# Designing a nanobody against an archaeal AP2/ERF domain-containing protein

An isoleucine stands out among the arginines and tyrosines on the β-strands of our target, an AP2/ERF domain-containing protein from unclassified Euryarchaeota. It offers a hydrophobic foothold on a strongly basic surface.

Target sequence: MQIGCGATTKQIRGRRYVYFWHYEERDGHRRQVFRYIGPLGRESTRARLAEAIGSYYDRAGEELRRRRGEALAKASPG

Starting nanobody: EVQLVESGGGLVQPGGSLTLSCAASGSISNIIMRAWYRQAPGKKRELVAGIFPDGERLYMDSVKGRFTISRDNAKNSVYLQMNSLRAEDTAVYYCAADTEWYPGYDYWGQGTLVTVSS

In silico complex, binder last:
């Protein structure tokens, strides 16, 4: 499991547009995936990006908690 | 597999109007942008208009105020309303769906010819 996310921009016709990226596993391979957020410089874009980052880390935290439980279960002889 | 099918091209006089349609068969996920491109003889293909998932639109400068991109998500379709057409708008128009971040374009239609001539 690789944890990572961030923001990047793409310039189209002289304007910049913000995308959220994060790692996903697909068929056992990790890849960057991208989701459109909005035009650079708008408050709504900043808010959407913050929500995307928060949601990503909430999901990653749930997965880490699940893995901790699995590891504890394996280490606990009956 | 997604297929994009354009329609609505044709011959029109300068100052006239046309509406281009682009229907998608299948589901398009991970949408970066739905767009219209055009290519005139001897020229490179150029982006005419785009619409982003949040409804933000962009246009090349020479079509601003004359062309309007829109979409109907229920019909999985994108439209280009072209008004005040000029001879320079003569081209094959392609619809496209960008779903990959890197260069390379995922889905393209076969094109529809628009000819503006008197």
């Amino acid at each position: 499991m690789q944890i990572g996310c961030g923001a990047t921009t793409k310039q189209i016709r002289g304007r910049r547009y913000v995308y959220f990226w994060h790692y996903e596993e697909r068929d056992g391979h990790r890849r960057q995936v991208f989701r459109y957020i909005g035009p650079l410089g708008r408050e709504s874009t900043r808010a959407r990006l913050a929500e995307a980052i928060g949601s990503y880390y909430d999901r990653a935290g749930e997965e880490l908690r699940r893995r901790r439980g699995e590891a504890l279960a394996k280490a606990s002889p009956g | 597999e997604v297929q994009l099918v354009e329609s609505g091209g044709g011959l029109v006089q300068p100052g006239g109007s046309l509406t281009l349609s682009c229907a998608a068969s299948g589901s398009i996920s991970n949408i970066i942008m739905r767009a219209w491109y055009r290519q005139a003889p001897g020229k490179k293909r150029e982006l005419v208009a785009g619409i982003f998932p949040d409804g933000e639109r962009l246009y090349m400068d020479s079509v601003k105020g004359r062309f309007t991109i829109s979409r109907d998500n229920a019909k999985n379709s994108v439209y280009l309303q072209m008004n005040s057409l000029r001879a320079e708008d003569t081209a094959v128009y392609y619809c496209a769906a960008d779903t990959e971040w890197y260069p390379g374009y995922d889905y393209w239609g076969q094109g529809t010819l628009v000819t503006v001539s008197s």

All structures here are computed, and each substitution's effect is inferred from the modelled interface, not measured. Numbering runs sequentially along each chain, not by an antibody scheme.

Initially, binder M33, F52 and L58 surround that isoleucine, target I12, while binder D54, E56 and E100 pair with target arginines. Each mutant is made from, and compared with, the parent sequence, meaning the best design so far.

1. I32G+E56D has a negative predicted effect. In the parent, I32 of CDR1 rests against target Y19, while E56 of CDR2 touches target P39 and forms salt bridges with R15 and R42. The mutant cannot be placed reliably, so lost packing and a shorter acidic reach are only plausible explanations.

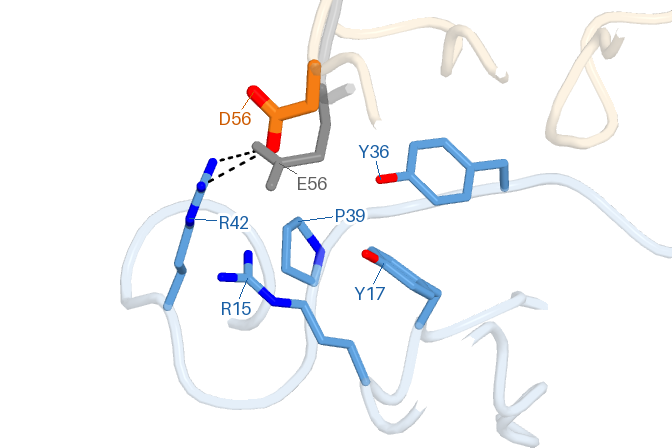
E56D near target R15, Y17, P39 and R42, with the old side chain gray, the new one orange and target residues blue. Only one of the repeated predictions is pictured each time, with dashes for its possible hydrogen bonds; the discussion ignores those that don't recur across predictions.

2. For D54T+L58I, both in CDR2, the prediction is negative. Binder D54 lies against target Y36 and pairs with R48, and binder L58 covers target I12 and Y17. Threonine removes a charge and isoleucine branches closer to the backbone, but no dependable structure shows which matters.

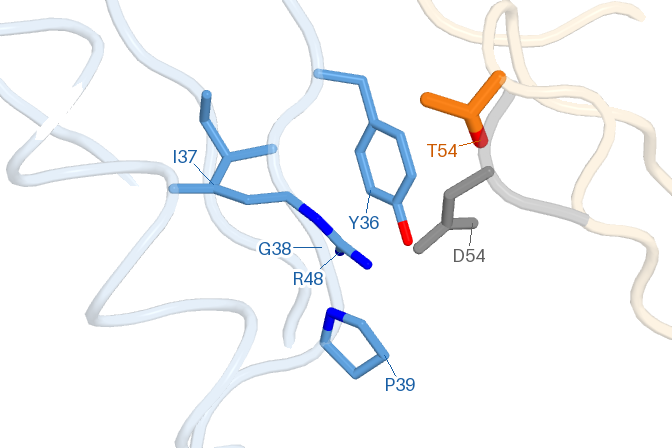
D54T beside target Y36, P39 and R48.

3. E56D+W101R comes out negative in the prediction, with no clear binding geometry. In CDR3, the parent's W101 spreads over target T8, T9, K10, Y19 and F34. Arginine trades that broad ring for a charge the basic surface may repel, while aspartate may weaken the salt bridges of binder position 56.

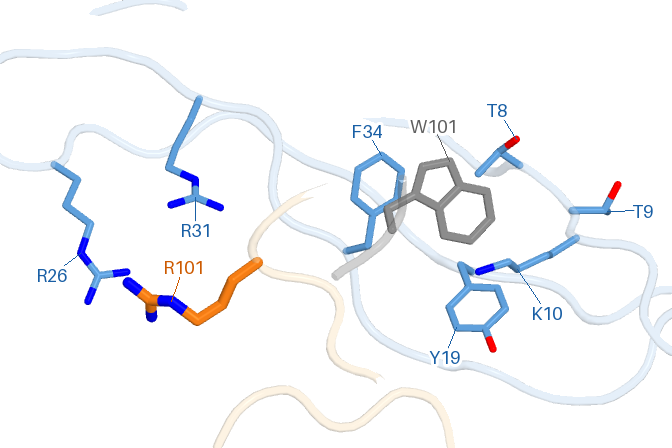
W101R laid onto the parent's pose, near target T8, T9, K10, Y19 and F34.

4. The predicted effect of I32Y+W101F is negative. Both original side chains touch target Y19, and one grows while the other shrinks. The new contacts are uncertain, but the result suggests that simply offering aromatic rings to this aromatic patch is not enough.

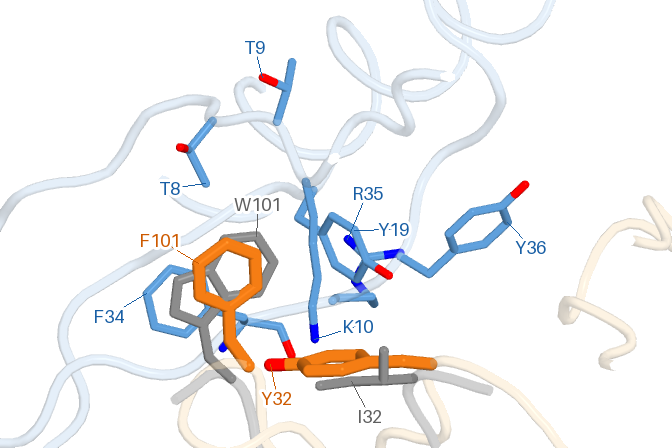
W101F and I32Y with target K10, Y19, F34 and Y36.

5. L58P+Y102S has a large positive predicted effect and becomes the parent sequence. Proline keeps leucine's contacts with target I12 and Y17, whereas S102 in CDR3 gives up tyrosine's hydrogen bond to target Q32 and finds no stable partner. The nanobody shifts: framework L47 reaches target I12, binder F52 adds target Y19, and binder D54 hydrogen bonds to target Y36. Lost are L47's backbone hydrogen bond to target R13, D54's salt bridge to target R48 and W101's contact with target T8. Proline may stiffen CDR2, or serine may let CDR3 resettle; neither can be credited alone.

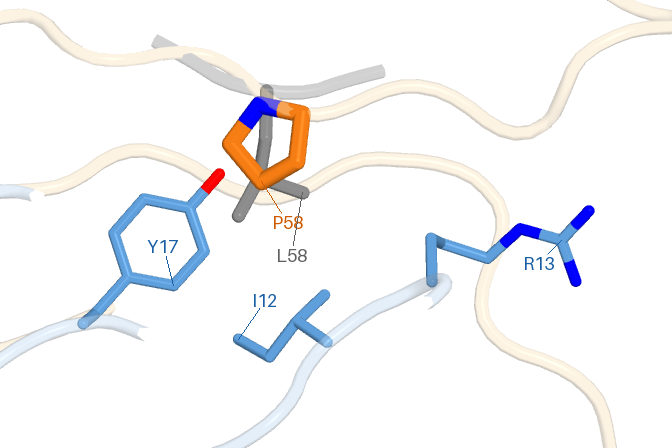
L58P beside target I12, R13 and Y17.

6. Against this new parent, M33I+F52P is predicted to be strongly negative. M33 in CDR1 touches target I12, and F52 in CDR2 nestles among target I12, Y17, Y19 and Y36. The mutant's placement is unresolved, but proline probably cannot fill the space of that ring and may distort the loop.

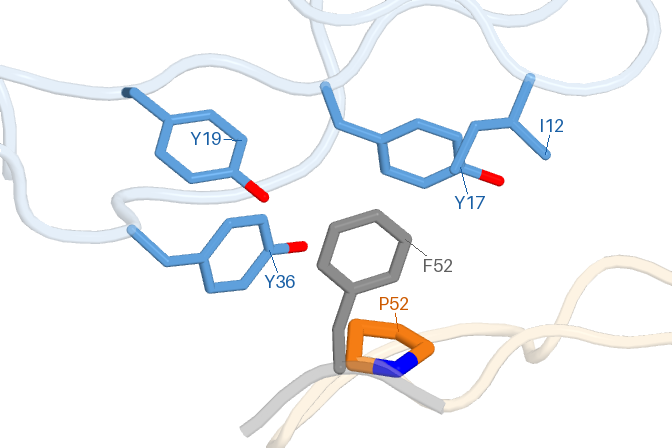
F52P laid onto the parent's pose, among target I12, Y17, Y19 and Y36.

7. D54E+Y59H gives a large negative predicted effect and no trustworthy complex. Binder D54 hydrogen bonds to target Y36, while Y59, also in CDR2, only grazes target R13. Glutamate keeps the charge, but its extra carbon could misalign the hydrogen bond. Histidine may contribute too.

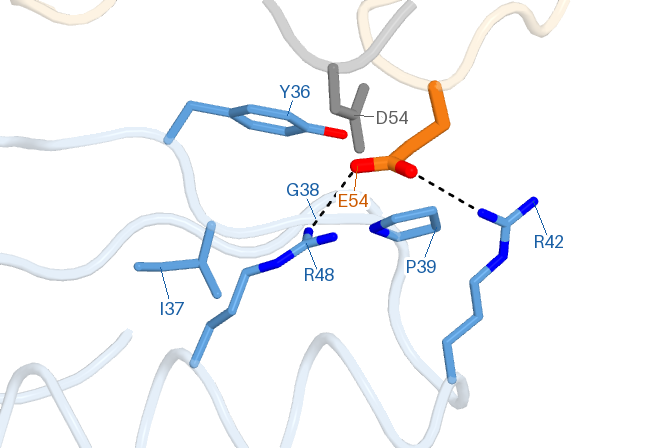
D54E near target Y36, P39, R42 and R48.

8. With M33I+P58V, the prediction is strongly negative. Both parent residues touch target I12, and P58 also meets target Y17. The replacements are still hydrophobic, so their β-branched shapes or the loss of proline's rigidity may be responsible, although their contacts cannot be assigned.

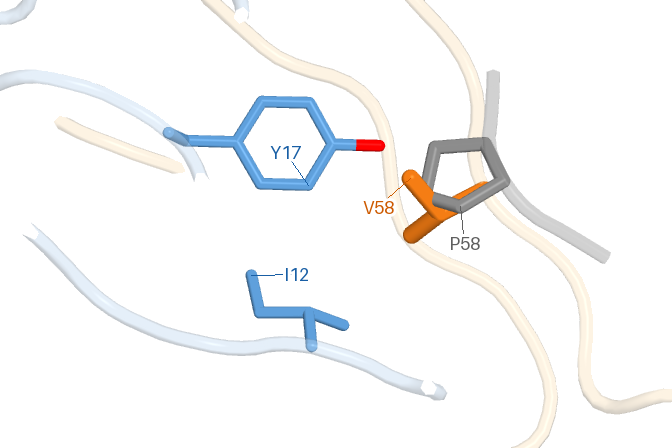
P58V beside target I12 and Y17.

9. I32G+M33I, a pair of CDR1 neighbours, is strongly negative in the model and leaves the docking uncertain. In this parent, I32 contacts target Y19, F34 and Y36. Glycine has no side chain to offer those rings, and isoleucine may fit target I12 less well than flexible methionine does.

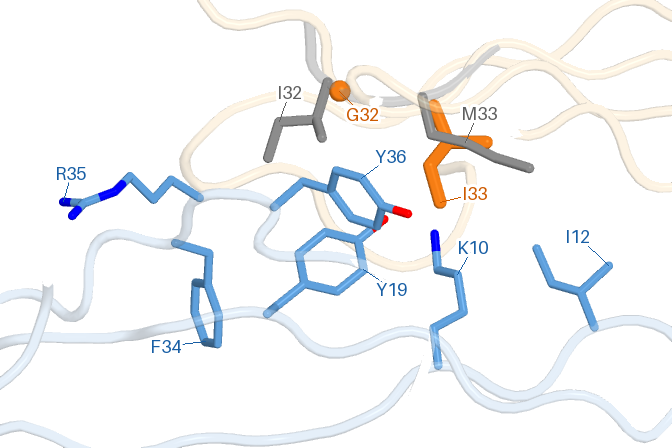
I32G and M33I laid onto the parent's pose, near target I12, Y19, F34 and Y36.

10. A large negative effect is predicted for M33I+E56D, with no settled orientation. Binder E56 lies along target Y17 and P39 and pairs with R42, which aspartate may struggle to reach. M33I, next to target I12, recurs in unfavorable mutants, but always with a partner, so its own cost is unknown.

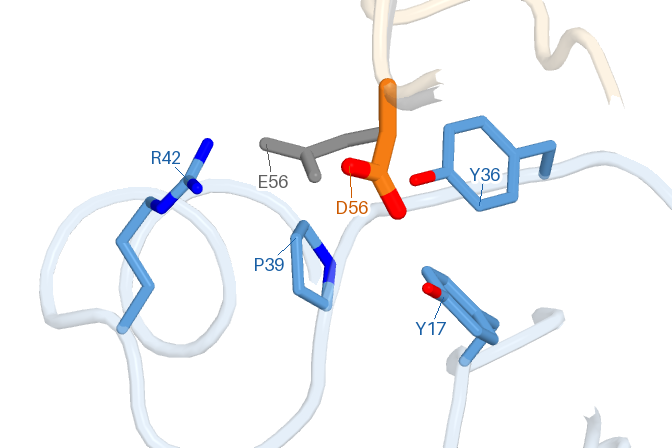
E56D laid onto the parent's pose, near target Y17, Y36, P39 and R42.

11. F52S+D98E has a strongly negative predicted effect. D98 in CDR3 forms a salt bridge with target K10 and a hydrogen bond with Y19, a tyrosine that binder F52 also touches. No reliable arrangement emerges, perhaps because removing the ring and lengthening the acid disturb both contacts with that tyrosine.

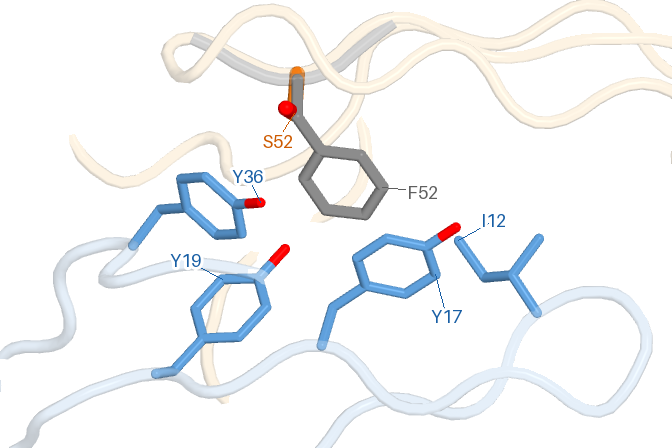
F52S laid onto the parent's pose, among target I12, Y17, Y19 and Y36.

12. For F52L+E56S, the predicted effect is large and negative, and the new contacts are undetermined. Leucine is hydrophobic but lacks the flat face that phenylalanine presents to the target's tyrosines. Serine cannot replace the salt bridge to target R42. Either loss could account for the result.

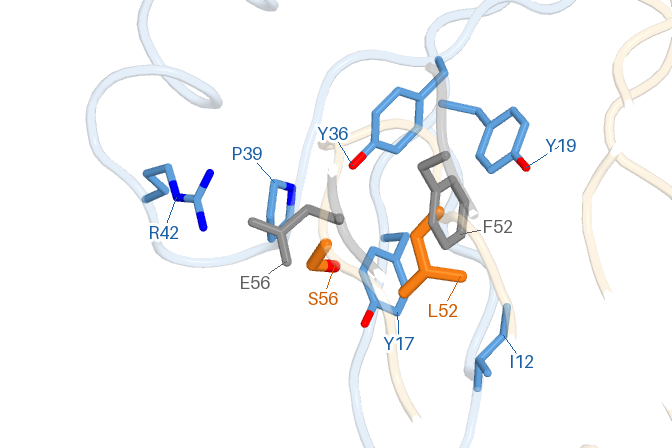
F52L and E56S laid onto the parent's pose, with target I12, Y17, Y19, Y36 and R42.

13. I32L+D54R is predicted to be roughly neutral, and the parent sequence stays. The nanobody docks differently: L32 leaves the aromatic patch for target E51. Binder R54, instead of meeting target Y36, makes a backbone hydrogen bond to target E51, lies against E51, G54 and S55, and pairs with target D58. Arginine suits this acidic patch, but that does not show it is tolerated at the original site.

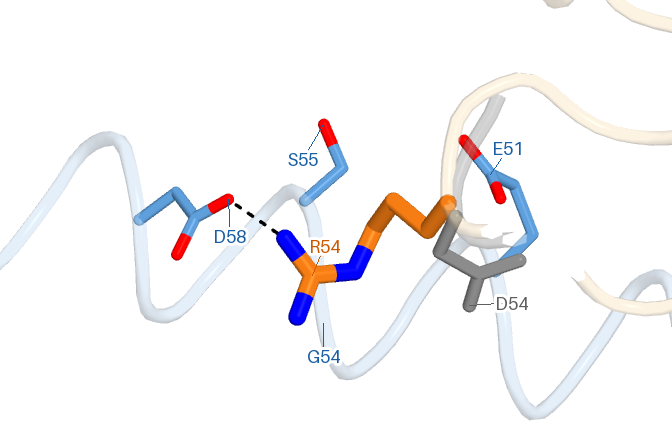
D54R with the old binder laid onto the new pose, near target E51, G54, S55 and D58.

14. F52A+W101Y is strongly negative in the prediction. Binder A52 keeps target Y36 but loses I12, Y17 and Y19. The parent's W101 lies against target R26, R31 and V33, and tyrosine retains only the latter two. Binder M33 gains contacts with target Y17, Y19 and Y36, apparently without making up for the two smaller side chains.

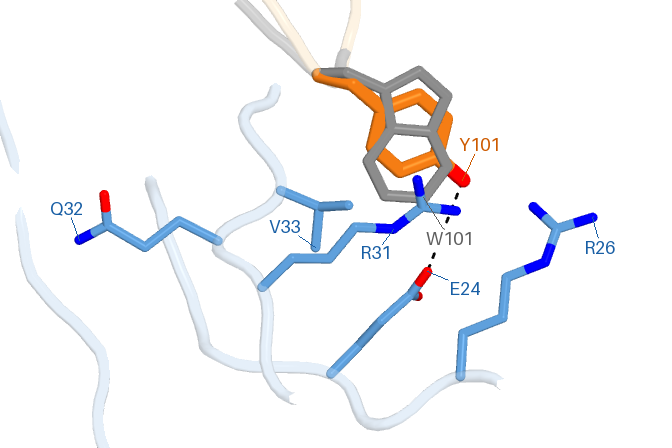
W101Y beside target R26, R31 and V33.

15. I32E+E100L carries a large negative predicted effect, with no credible placement. Glutamate brings a charge to where isoleucine meets the target's aromatic rings. E100 in CDR3 hydrogen bonds to target F34 backbone to backbone, which leucine could also do, so that contact does not explain any cost of E100L.

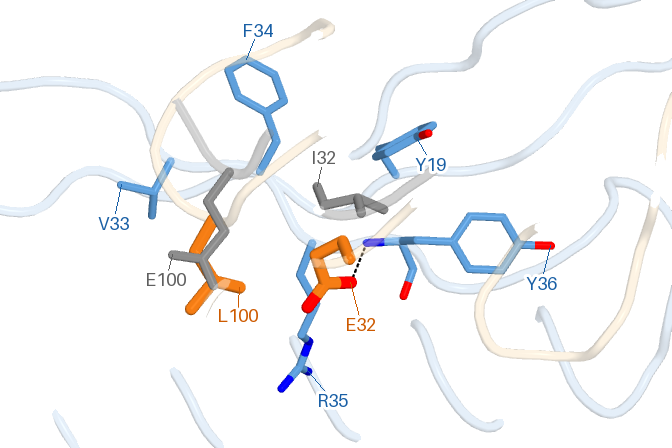
I32E and E100L with target Y19, V33, F34 and Y36.

16. The prediction for E56D+G104E is strongly negative, and the interface is ill defined. Aspartate again shortens the acid that pairs with target R42. G104 in CDR3 merely brushes target K10, and although glutamate might attract that lysine, any such gain is not enough in this pair.

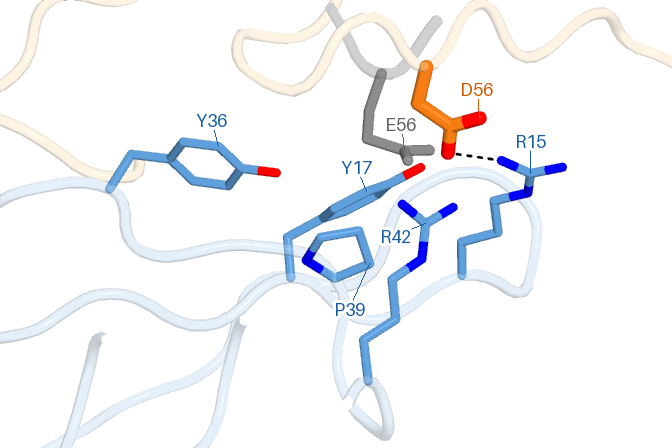
E56D near target R15, Y17, P39 and R42.

17. F52V+E56M yields a large negative predicted effect without a convincing complex. Valine is probably too small to span target I12 and the three tyrosines. Methionine has roughly glutamate's length but no charge for target R42. Together with the aspartate mutants, this hints that binder position 56 needs both reach and charge.

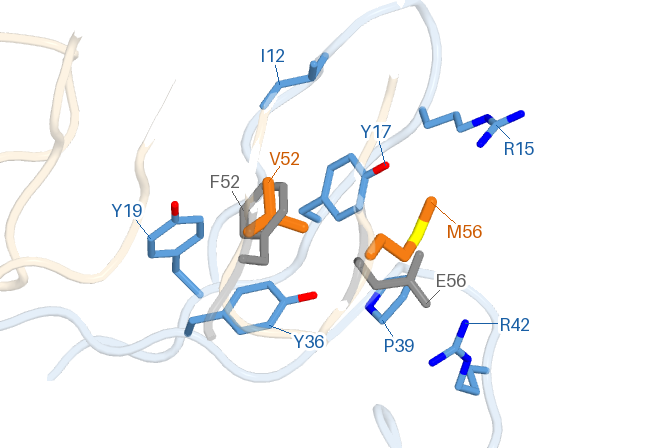
F52V and E56M laid onto the parent's pose, with target I12, Y17, Y19, Y36 and R42.

18. D54W+W101Y is computed to be strongly negative, and its contacts cannot be read with confidence. Tryptophan may crowd target Y36 where aspartate accepts a hydrogen bond. Tyrosine at binder position 101 offers less ring surface to target R26, R31 and V33.

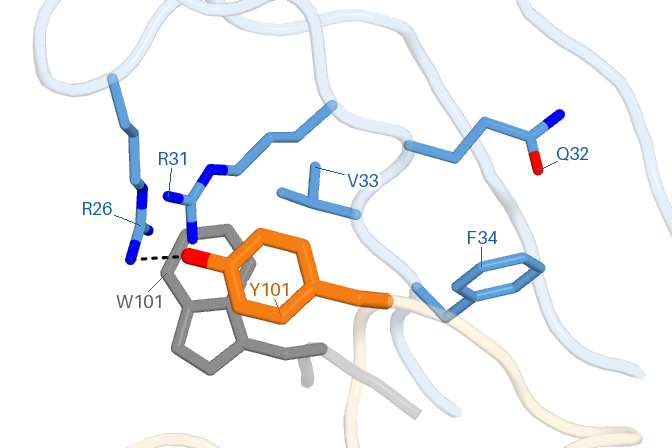
W101Y near target R26, R31, V33 and F34.

19. G104N+Y105F has a positive predicted effect, and both CDR3 substitutions are kept. N104, like glycine, only skims target K10. Y105 makes glancing contact with target K10 and I12, whereas F105 settles against K10, and binder P103 loses its contact with target Y19. Dropping the hydroxyl may help the ring meet the lysine's hydrocarbon chain, though asparagine could also influence the loop.

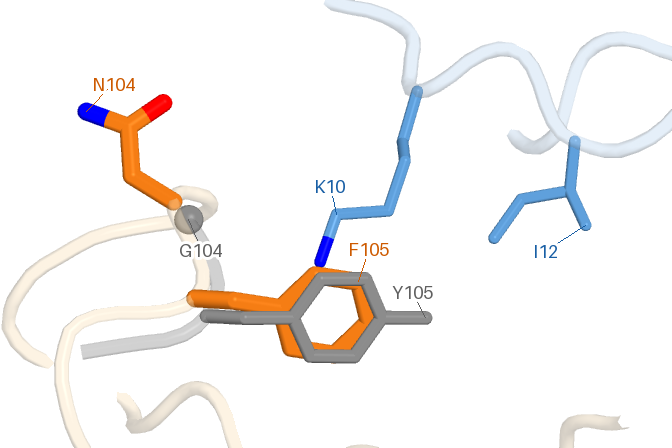
Y105F and G104N beside target K10 and I12.

The best design overall is L58P+Y102S+G104N+Y105F. It is predicted to be far better than the start, with moderate confidence in its interface.

Final sequence: EVQLVESGGGLVQPGGSLTLSCAASGSISNIIMRAWYRQAPGKKRELVAGIFPDGERPYMDSVKGRFTISRDNAKNSVYLQMNSLRAEDTAVYYCAADTEWSPNFDYWGQGTLVTVSS

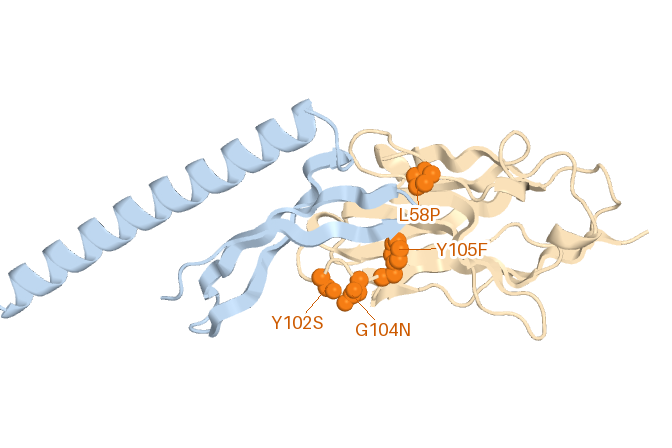
The whole final complex, with the target pale blue, the binder pale orange and side chains that differ from the start as orange spheres.

What does this target want? Every substitution comes in a pair, so preferences at single positions remain inferences. The predictions favor a hydrophobic centre, with an aromatic binder F52 among target I12, Y17, Y19 and Y36. Binder M33, L47 and P58 enclose target I12, and binder I32 covers target Y19.

Around that centre, they favor acids of particular lengths: binder D54 for target Y36, E56 for target R15 and R42, and D98 for target K10 and Y19. In CDR3, they favor a broad W101 against target R26, R31 and V33, a backbone hydrogen bond from E100 to target F34, and F105 against target K10, accompanied by S102 and N104.

At this site, the predictions argue against removing the ring at binder position 52, replacing W101, shortening or neutralizing E56, altering I32 or D54, and placing β-branched residues at 33 or 58.